# Designing a minibinder against an ArsR/SmtB family transcription factor

The target was an ArsR/SmtB family transcription factor from Ahrensia.

Target sequence: MLSVQREEIEILKSRADEVAGILSLMANSKRLLILCFLADGEASVGKIQDTLGIGQSSLSQHLTKLREGNVVATRRDAQTIYYRLADERIVAMMNALCDTFVKGG

Starting binder: SIEEEIEFLERIAKALEKLMKEFKEAFKELKEMLKKEENSKNPNKKKIKIIKRLIKVIKEILKILGKEYKKTKKEIKKLKKKQ

Predicted starting complex, target first:
Amino acid sequence: MLSVQREEIEILKSRADEVAGILSLMANSKRLLILCFLADGEASVGKIQDTLGIGQSSLSQHLTKLREGNVVATRRDAQTIYYRLADERIVAMMNALCDTFVKGG
Amino acid sequence: SIEEEIEFLERIAKALEKLMKEFKEAFKELKEMLKKEENSKNPNKKKIKIIKRLIKVIKEILKILGKEYKKTKKEIKKLKKKQ
Repeated sequence: MLSVQREEIEILKSRADEVAGILSLMANSKRLLILCFLADGEASVGKIQDTLGIGQSSLSQHLTKLREGNVVATRRDAQTIYYRLADERIVAMMNALCDTFVKGG
Repeated sequence: SIEEEIEFLERIAKALEKLMKEFKEAFKELKEMLKKEENSKNPNKKKIKIIKRLIKVIKEILKILGKEYKKTKKEIKKLKKKQ
């Protein structure tokens, strides 16, 4: 029988909500495509659009959601905005997902 | 307390159910995208490779979520018998 102190329960609830939020951002076909593409490195909006064939308005909406959720981050180089996976944890998560297929191949 | 454990597990079960629904929809959409791209005039091979990888990943995610959902529901039922 699992028994958890009250303080530990509140910490687990907060972490569970955060993780569920990240997973819900990932649980979308177009956002998964974007994240999988960015796992290979950063890319401009134009490069993402050209490779994945996602409409400009839809791509902008999904990138905004990913950025507001801290799953992706931006870098500016002159007139171009580049998107990348936000941090080492997101990169590791996407690589772990991708490595499952590579090991099978 | 038992009541607090039940409340926590029910919250987890609801989150798992919601995630399973969302990933099932993403799985359906990716399969439709794959069919459309494979049948297109000039298929994008990189896009096809990405979609195929994601379909396999989602299958594994759904297996894990389903297992955890069943386990969570079983534990809730067990705890409710003790009340």

All structures and effects described here were computed by modelling the complexes and comparing their interfaces, and none was measured.

## The binder's second helix and the target's C-terminal region

The first mutant combined Arg53Ile and Val57Phe and was predicted to bind more tightly than the starting binder. Arg53 had rested against the target's Cys36 and Cys98, whereas isoleucine met Leu97, Phe101 and Val102. Phe57 kept valine's contacts with target Leu97 and Phe101 and also reached Met26. Both new side chains plausibly suited this greasy surface, although their contributions could not be separated. This became the best design so far.

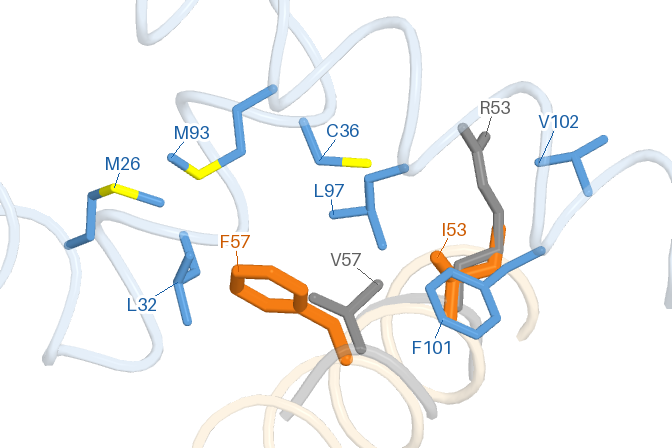
Arg53Ile and Val57Phe near target Met26, Leu97, Phe101 and Val102, with old side chains gray, new ones orange and target residues blue. In every panel, a dashed line is a polar contact in that particular model; only those that persist from model to model count as bonds in the text.

Adding Lys49Val and Leu54Phe was computed to be strongly unfavorable, and the pair was dropped. Lys49 had only grazed the target's Val102, while Leu54 had nestled against its Leu32 and Leu33. The mutant could not be placed reliably on the target. Crowding at position 54 was a reasonable suspicion, but this pair alone could not establish it.

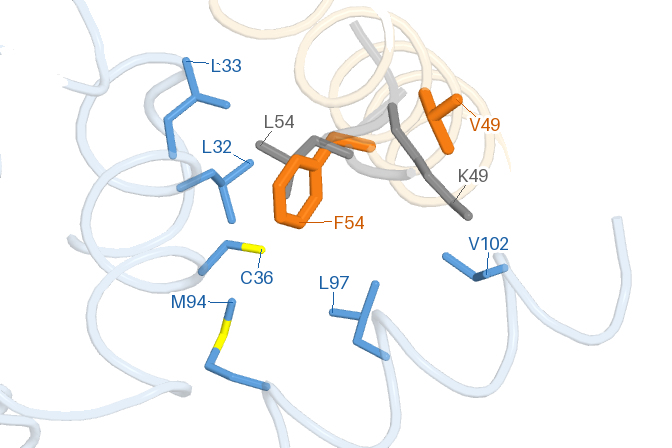
Lys49Val and Leu54Phe with target Leu32, Leu33, Cys36 and Val102.

## Polar contacts and hydrophobic packing along both helices

Glu4Asp was predicted to be harmless but brought no gain, so glutamate stayed. The shorter aspartate lost a salt bridge to the target's Arg6, suggesting that this ion pair near the binder's N-terminus contributed little.

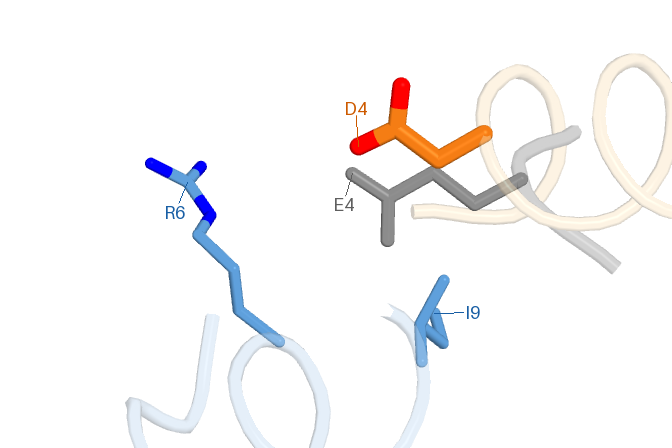
Glu4Asp beside target Arg6 and Ile9.

With Glu29Ala, predicted affinity was lower than for the best design so far. The binder's Glu29, on its first helix, had hydrogen-bonded to the target's Ser29. Alanine has no side-chain group that can do this, and the mutant's binding mode was uncertain. It was not kept.

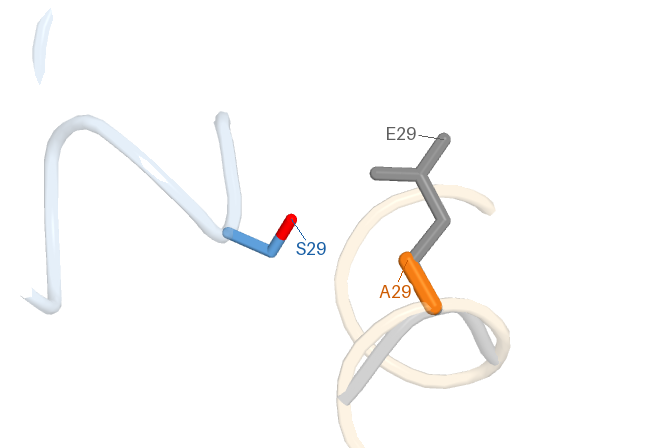
Glu29Ala beside target Ser29.

Leu54Phe on its own was expected to reduce affinity sharply. Leucine's fit against target Leu32 and Leu33 gave way to a complex that could not be modelled with confidence. This substitution was thus enough to cause a loss like that of the earlier pair, probably because a rigid ring did not fit the space leucine occupied. Leu54 stayed.

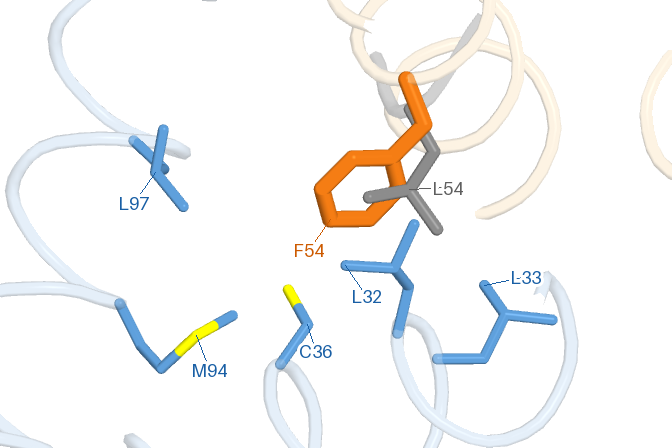
Leu54Phe among target Leu32, Leu33, Cys36, Met94 and Leu97.

Glu29Met was predicted to be very harmful and was also discarded. Methionine is comparable in length to glutamate but a poor hydrogen-bond partner for the target's Ser29, and again no dependable binding mode emerged. Together with the alanine result, this suggested that the carboxylate mattered more than simply filling the space.

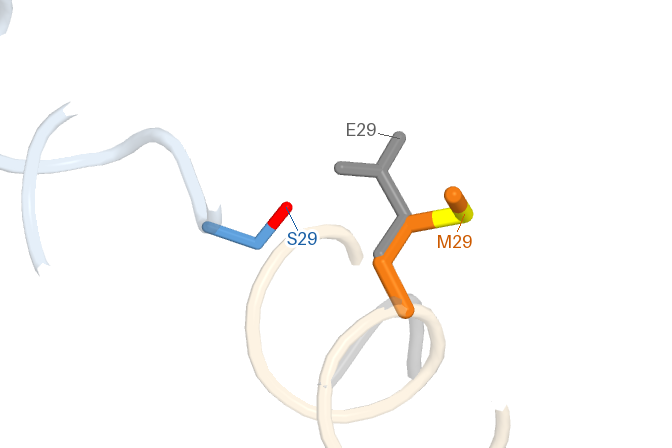
Glu29Met beside target Ser29.

The mutant carrying Leu19Ile and Phe57Leu was predicted to bind more weakly. On the first helix, Leu19 had touched target Leu23 and Ser24, and isoleucine shifted to Ala20 and Leu23. On the second, Leu57 retained target Leu97 but lost Met26 and Phe101. The smaller footprint at 57 offered a plausible reason, though position 19 may have contributed. Neither was carried forward.

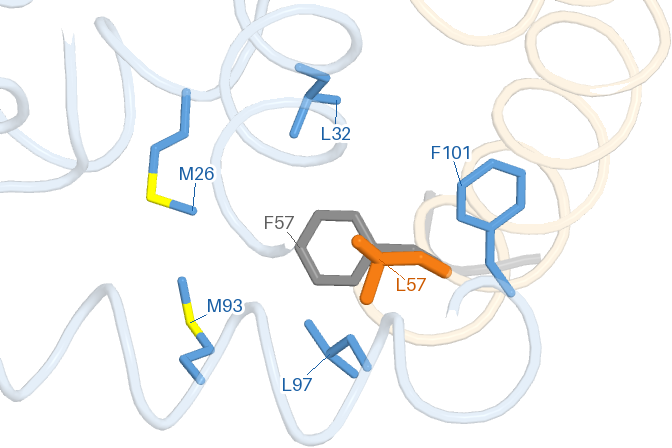
Phe57Leu with target Met26, Leu97 and Phe101.

For Lys47Trp, predicted affinity fell steeply. Lys47, early in the second helix, had leaned on the target's Leu52 and hydrogen-bonded to its backbone. The tryptophan mutant had no trustworthy placement, leaving open whether the bulky ring or the missing bond was responsible. It was set aside.

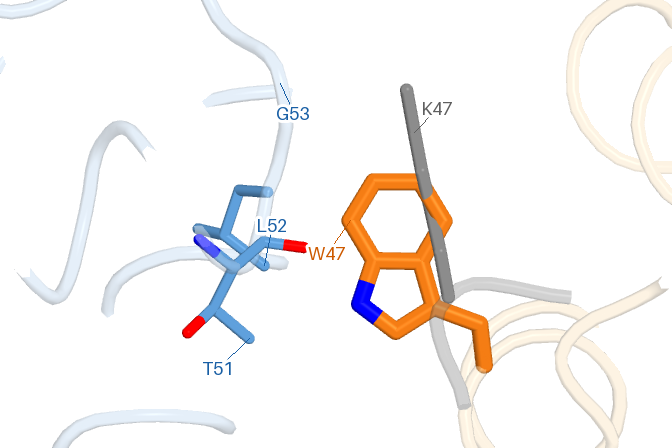
Lys47Trp near target Thr51, Leu52 and Gly53.

Arg11Lys with Phe23Met was computed to be unfavorable, and both were dropped. Arg11 had sat close to the like-charged target Lys13, while lysine found no consistent partner. The binder's Phe23 had covered target Met26 and Ala27, but methionine reached only Ala27, and binder Phe57 lost touch with Met26 too. Thinner packing around Met26 may have explained the loss, though neither substitution was tested alone.

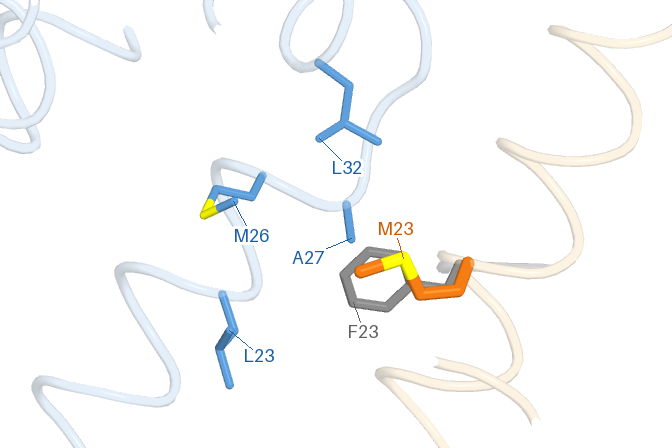
Phe23Met with target Leu23, Met26, Ala27 and Leu32.

Lys47Leu was expected to enhance affinity, and it became the best design so far. Leucine gave up the backbone hydrogen bond but stayed against the target's Leu52. Elsewhere, binder Lys46 gained contact with target Thr51, and binder Phe57 with target Met93. The bond therefore looked dispensable, and tryptophan's problem was more likely its size or shape.

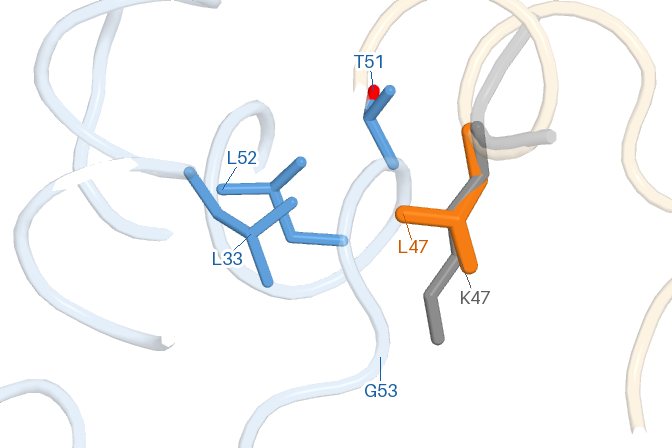
Lys47Leu near target Leu33, Thr51 and Leu52.

## The binder's N-terminus and the central hydrophobic surface

Predicted affinity dropped with Glu5Lys, which was not retained. Glu5 had only brushed the target's Gln5, and lysine made no lasting contact, while the distant binder Lys46 slipped off target Thr51. A positive charge may have been unwelcome near the target's Arg6, but the contacts gave no clear explanation.

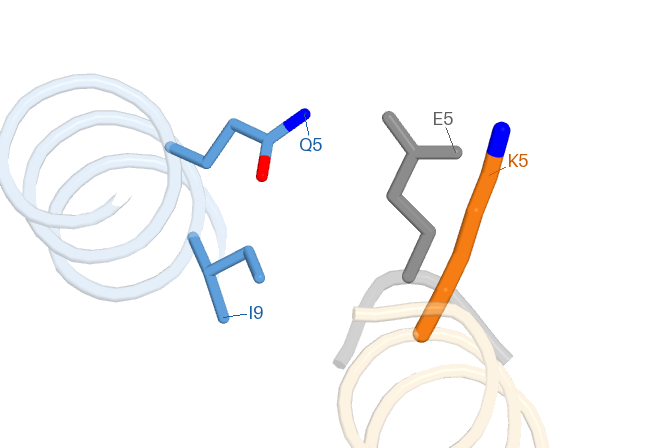
Glu5Lys near target Gln5 and Ile9.

The Ile53Leu and Phe57Trp mutant was predicted to bind much more weakly. Position 53 traded target Leu97 and Val102 for Phe101. Trp57 kept target Met26, Leu32 and Leu97 but exchanged Met93 for Phe101. Binder Lys46 and Ile50 also lost target Thr51 and Phe37, respectively. Both substitutions were hydrophobic, so altered shape may have disturbed the seating of the helix. Ile53 and Phe57 stayed.

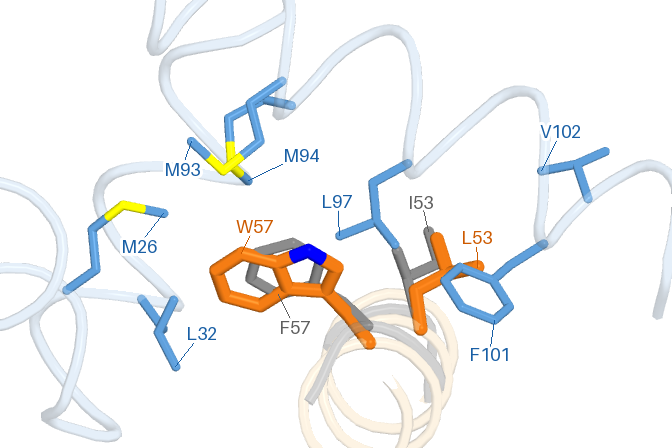
Ile53Leu and Phe57Trp with target Met26, Met93, Leu97, Phe101 and Val102.

Glu5Ile was predicted to be helpful, and this mutant took over as the best design so far. A faint contact with the target's Gln5 became an equally faint one with Ile9. An apolar side chain might suit that neighbor better than either charged residue did, but so slight a contact did not really explain the gain.

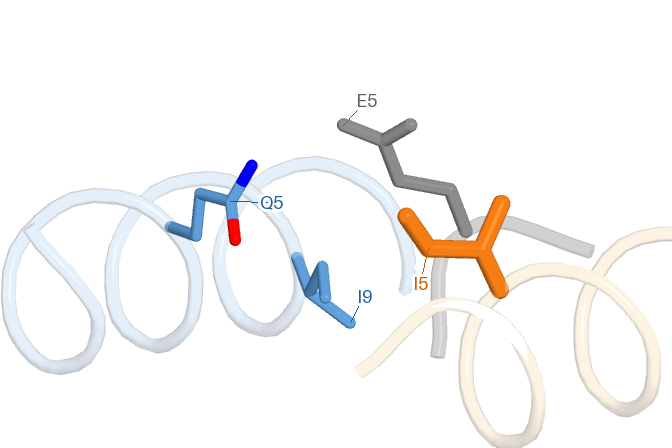
Glu5Ile near target Gln5 and Ile9.

Ala26Ile with Ile53Glu was computed to be highly unfavorable and went no further. The binder's Ala26 had sat against target Asn28 and Ser29, and Ile53 against target Leu97 and Phe101. The mutant's position on the target was unresolved. A branched side chain could have crowded the first site, or a charge could have been costly at the oily second one, or both.

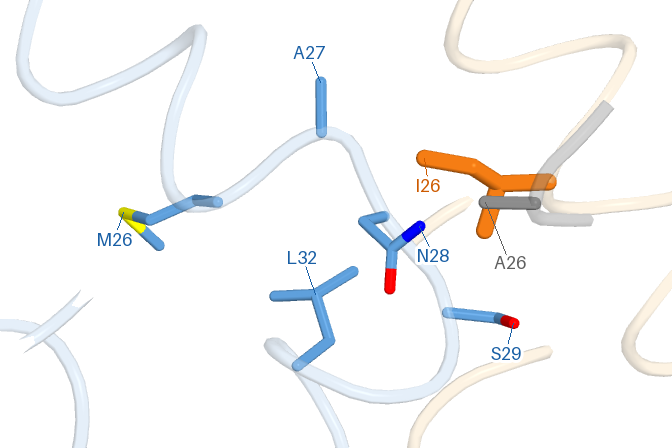
Ala26Ile with target Met26, Ala27, Asn28 and Ser29.

Ile12Val with Lys49Arg left predicted affinity essentially unchanged, so neither was adopted. Valine lost a marginal contact with the target's Ala16, and arginine touched target Val102 more lightly than lysine had in the best design so far. Binder Glu4 regained its salt bridge to target Arg6. Both substituted positions appeared peripheral.

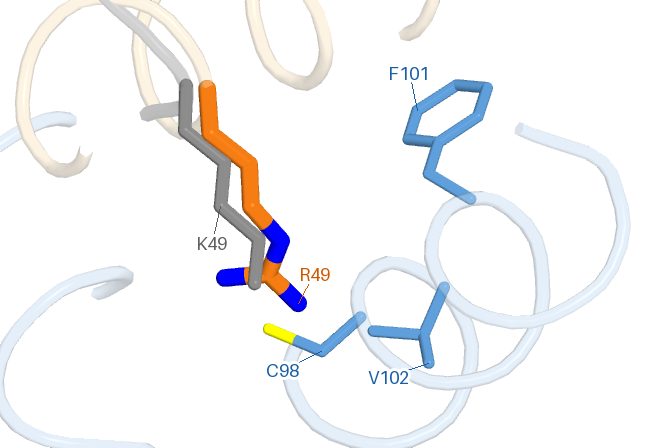
Lys49Arg near target Cys98, Phe101 and Val102.

Phe8Tyr with Phe57Leu was expected to reduce affinity greatly and was discarded. Tyr8 preserved phenylalanine's contacts with target Leu12 and Lys13. Leu57, however, lost target Met26, Leu32 and Met93, touching just Leu97 and Phe101. Binder Glu60 picked up target Phe101, but Ile53 lost target Leu97 and Lys46 lost a salt bridge to target Asp40. Both Leu57 mutants had thus fared poorly, which pointed toward a need for the ring, although a cost from the tyrosine hydroxyl could not be excluded.

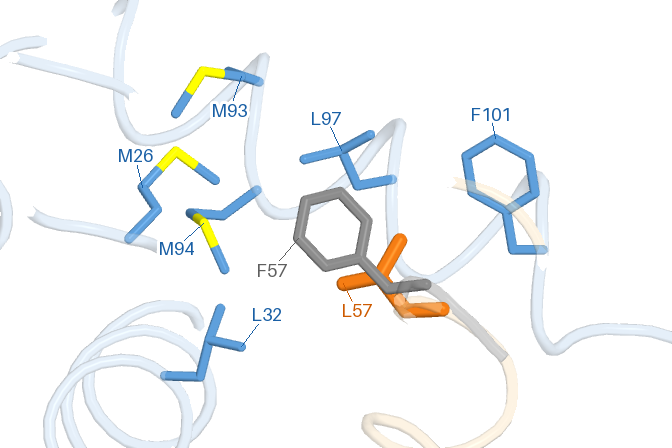
Phe57Leu with target Met26, Leu32, Met93, Leu97 and Phe101.

## The flanks of the interface

Ile58Val was computed to be about neutral, and isoleucine was retained. The shorter valine only skimmed the target's Leu32, which isoleucine had contacted firmly. Binder Glu4 and Glu22 gained polar contacts with target Arg6 and Ser24, while binder Ala26, Leu30 and Lys46 lost contacts with target Ser29, Leu33 and Asp40, respectively. These shifts may have balanced out.

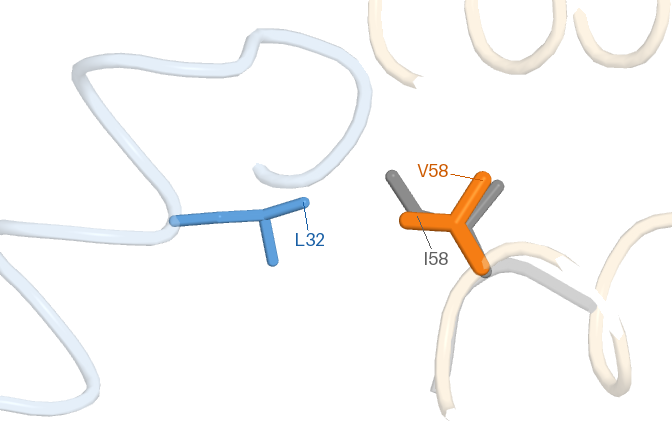
Ile58Val beside target Leu32.

Arg11Asp with Ile50Met was predicted to bind more tightly, giving a new best design so far. Asp11 gave up arginine's salt bridge to the target's Asp17 and had no regular partner. Met50 kept isoleucine's contacts with target Leu33, Cys36 and Phe37 and extended to Leu52. Methionine's longer, flexible chain may have filled this patch better, and removing a positive charge near target Lys13 may also have helped. Neither could be credited alone.

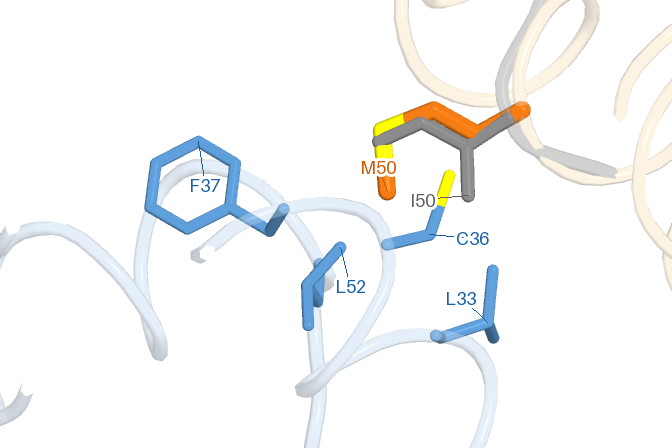
Ile50Met with target Leu33, Cys36, Phe37 and Leu52.

Glu68Leu was predicted to be harmless, with no benefit, and was left out. Neither side chain engaged the target from this position late in the second helix, so the added hydrophobicity had nothing there to bury against. Binder Lys49 gained contact with target Val102, to no evident effect.

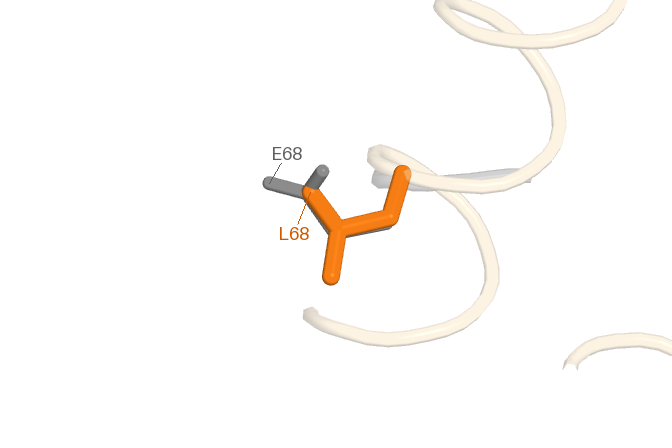
Glu68Leu, with no target residue close enough to be drawn.

## What the predictions favor for this target

The best design overall carried Glu5Ile, Arg11Asp, Lys47Leu, Ile50Met, Arg53Ile and Val57Phe. Its interface was modelled confidently, and its predicted affinity was far higher than that of the starting binder.

Final sequence: SIEEIIEFLEDIAKALEKLMKEFKEAFKELKEMLKKEENSKNPNKKLIKMIKILIKFIKEILKILGKEYKKTKKEIKKLKKKQ

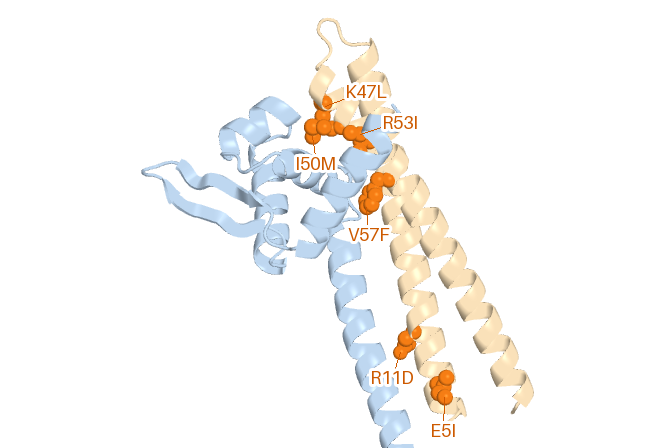
The whole final complex, with the target pale blue, the binder pale orange and side chains that differ from the start as orange spheres.

The predictions favored well-fitted hydrophobic side chains along the binder's second helix. Leu47 and Met50 covered the patch around target Leu33 and Leu52, and Leu54 sat against target Leu32, Leu33 and Cys36. Ile53 met target Leu97 and Phe101, while Phe57 spanned target Met26, Leu32, Met93 and Leu97. The evidence was firmest for leucine at 47 and 54, because positions 50, 53 and 57 were only changed in pairs.

On the first helix, the predictions favored Glu29 as a hydrogen-bond partner for target Ser29, and isoleucine over either charged residue at 5. Paired substitutions gave weaker support for keeping phenylalanine at 8 and 23, leucine at 19 and a small residue at 26. Conservative changes at 4, 12, 49 and 58 made little difference.

The clearest things to avoid were large aromatic rings at 47 and 54, apolar replacements for Glu29, and lysine at 5. Leucine or tryptophan at 57 and a charge at 53 also looked risky. Overall, the modelled target favored side chains shaped to its hydrophobic surface, and extra bulk or greasiness alone was not enough.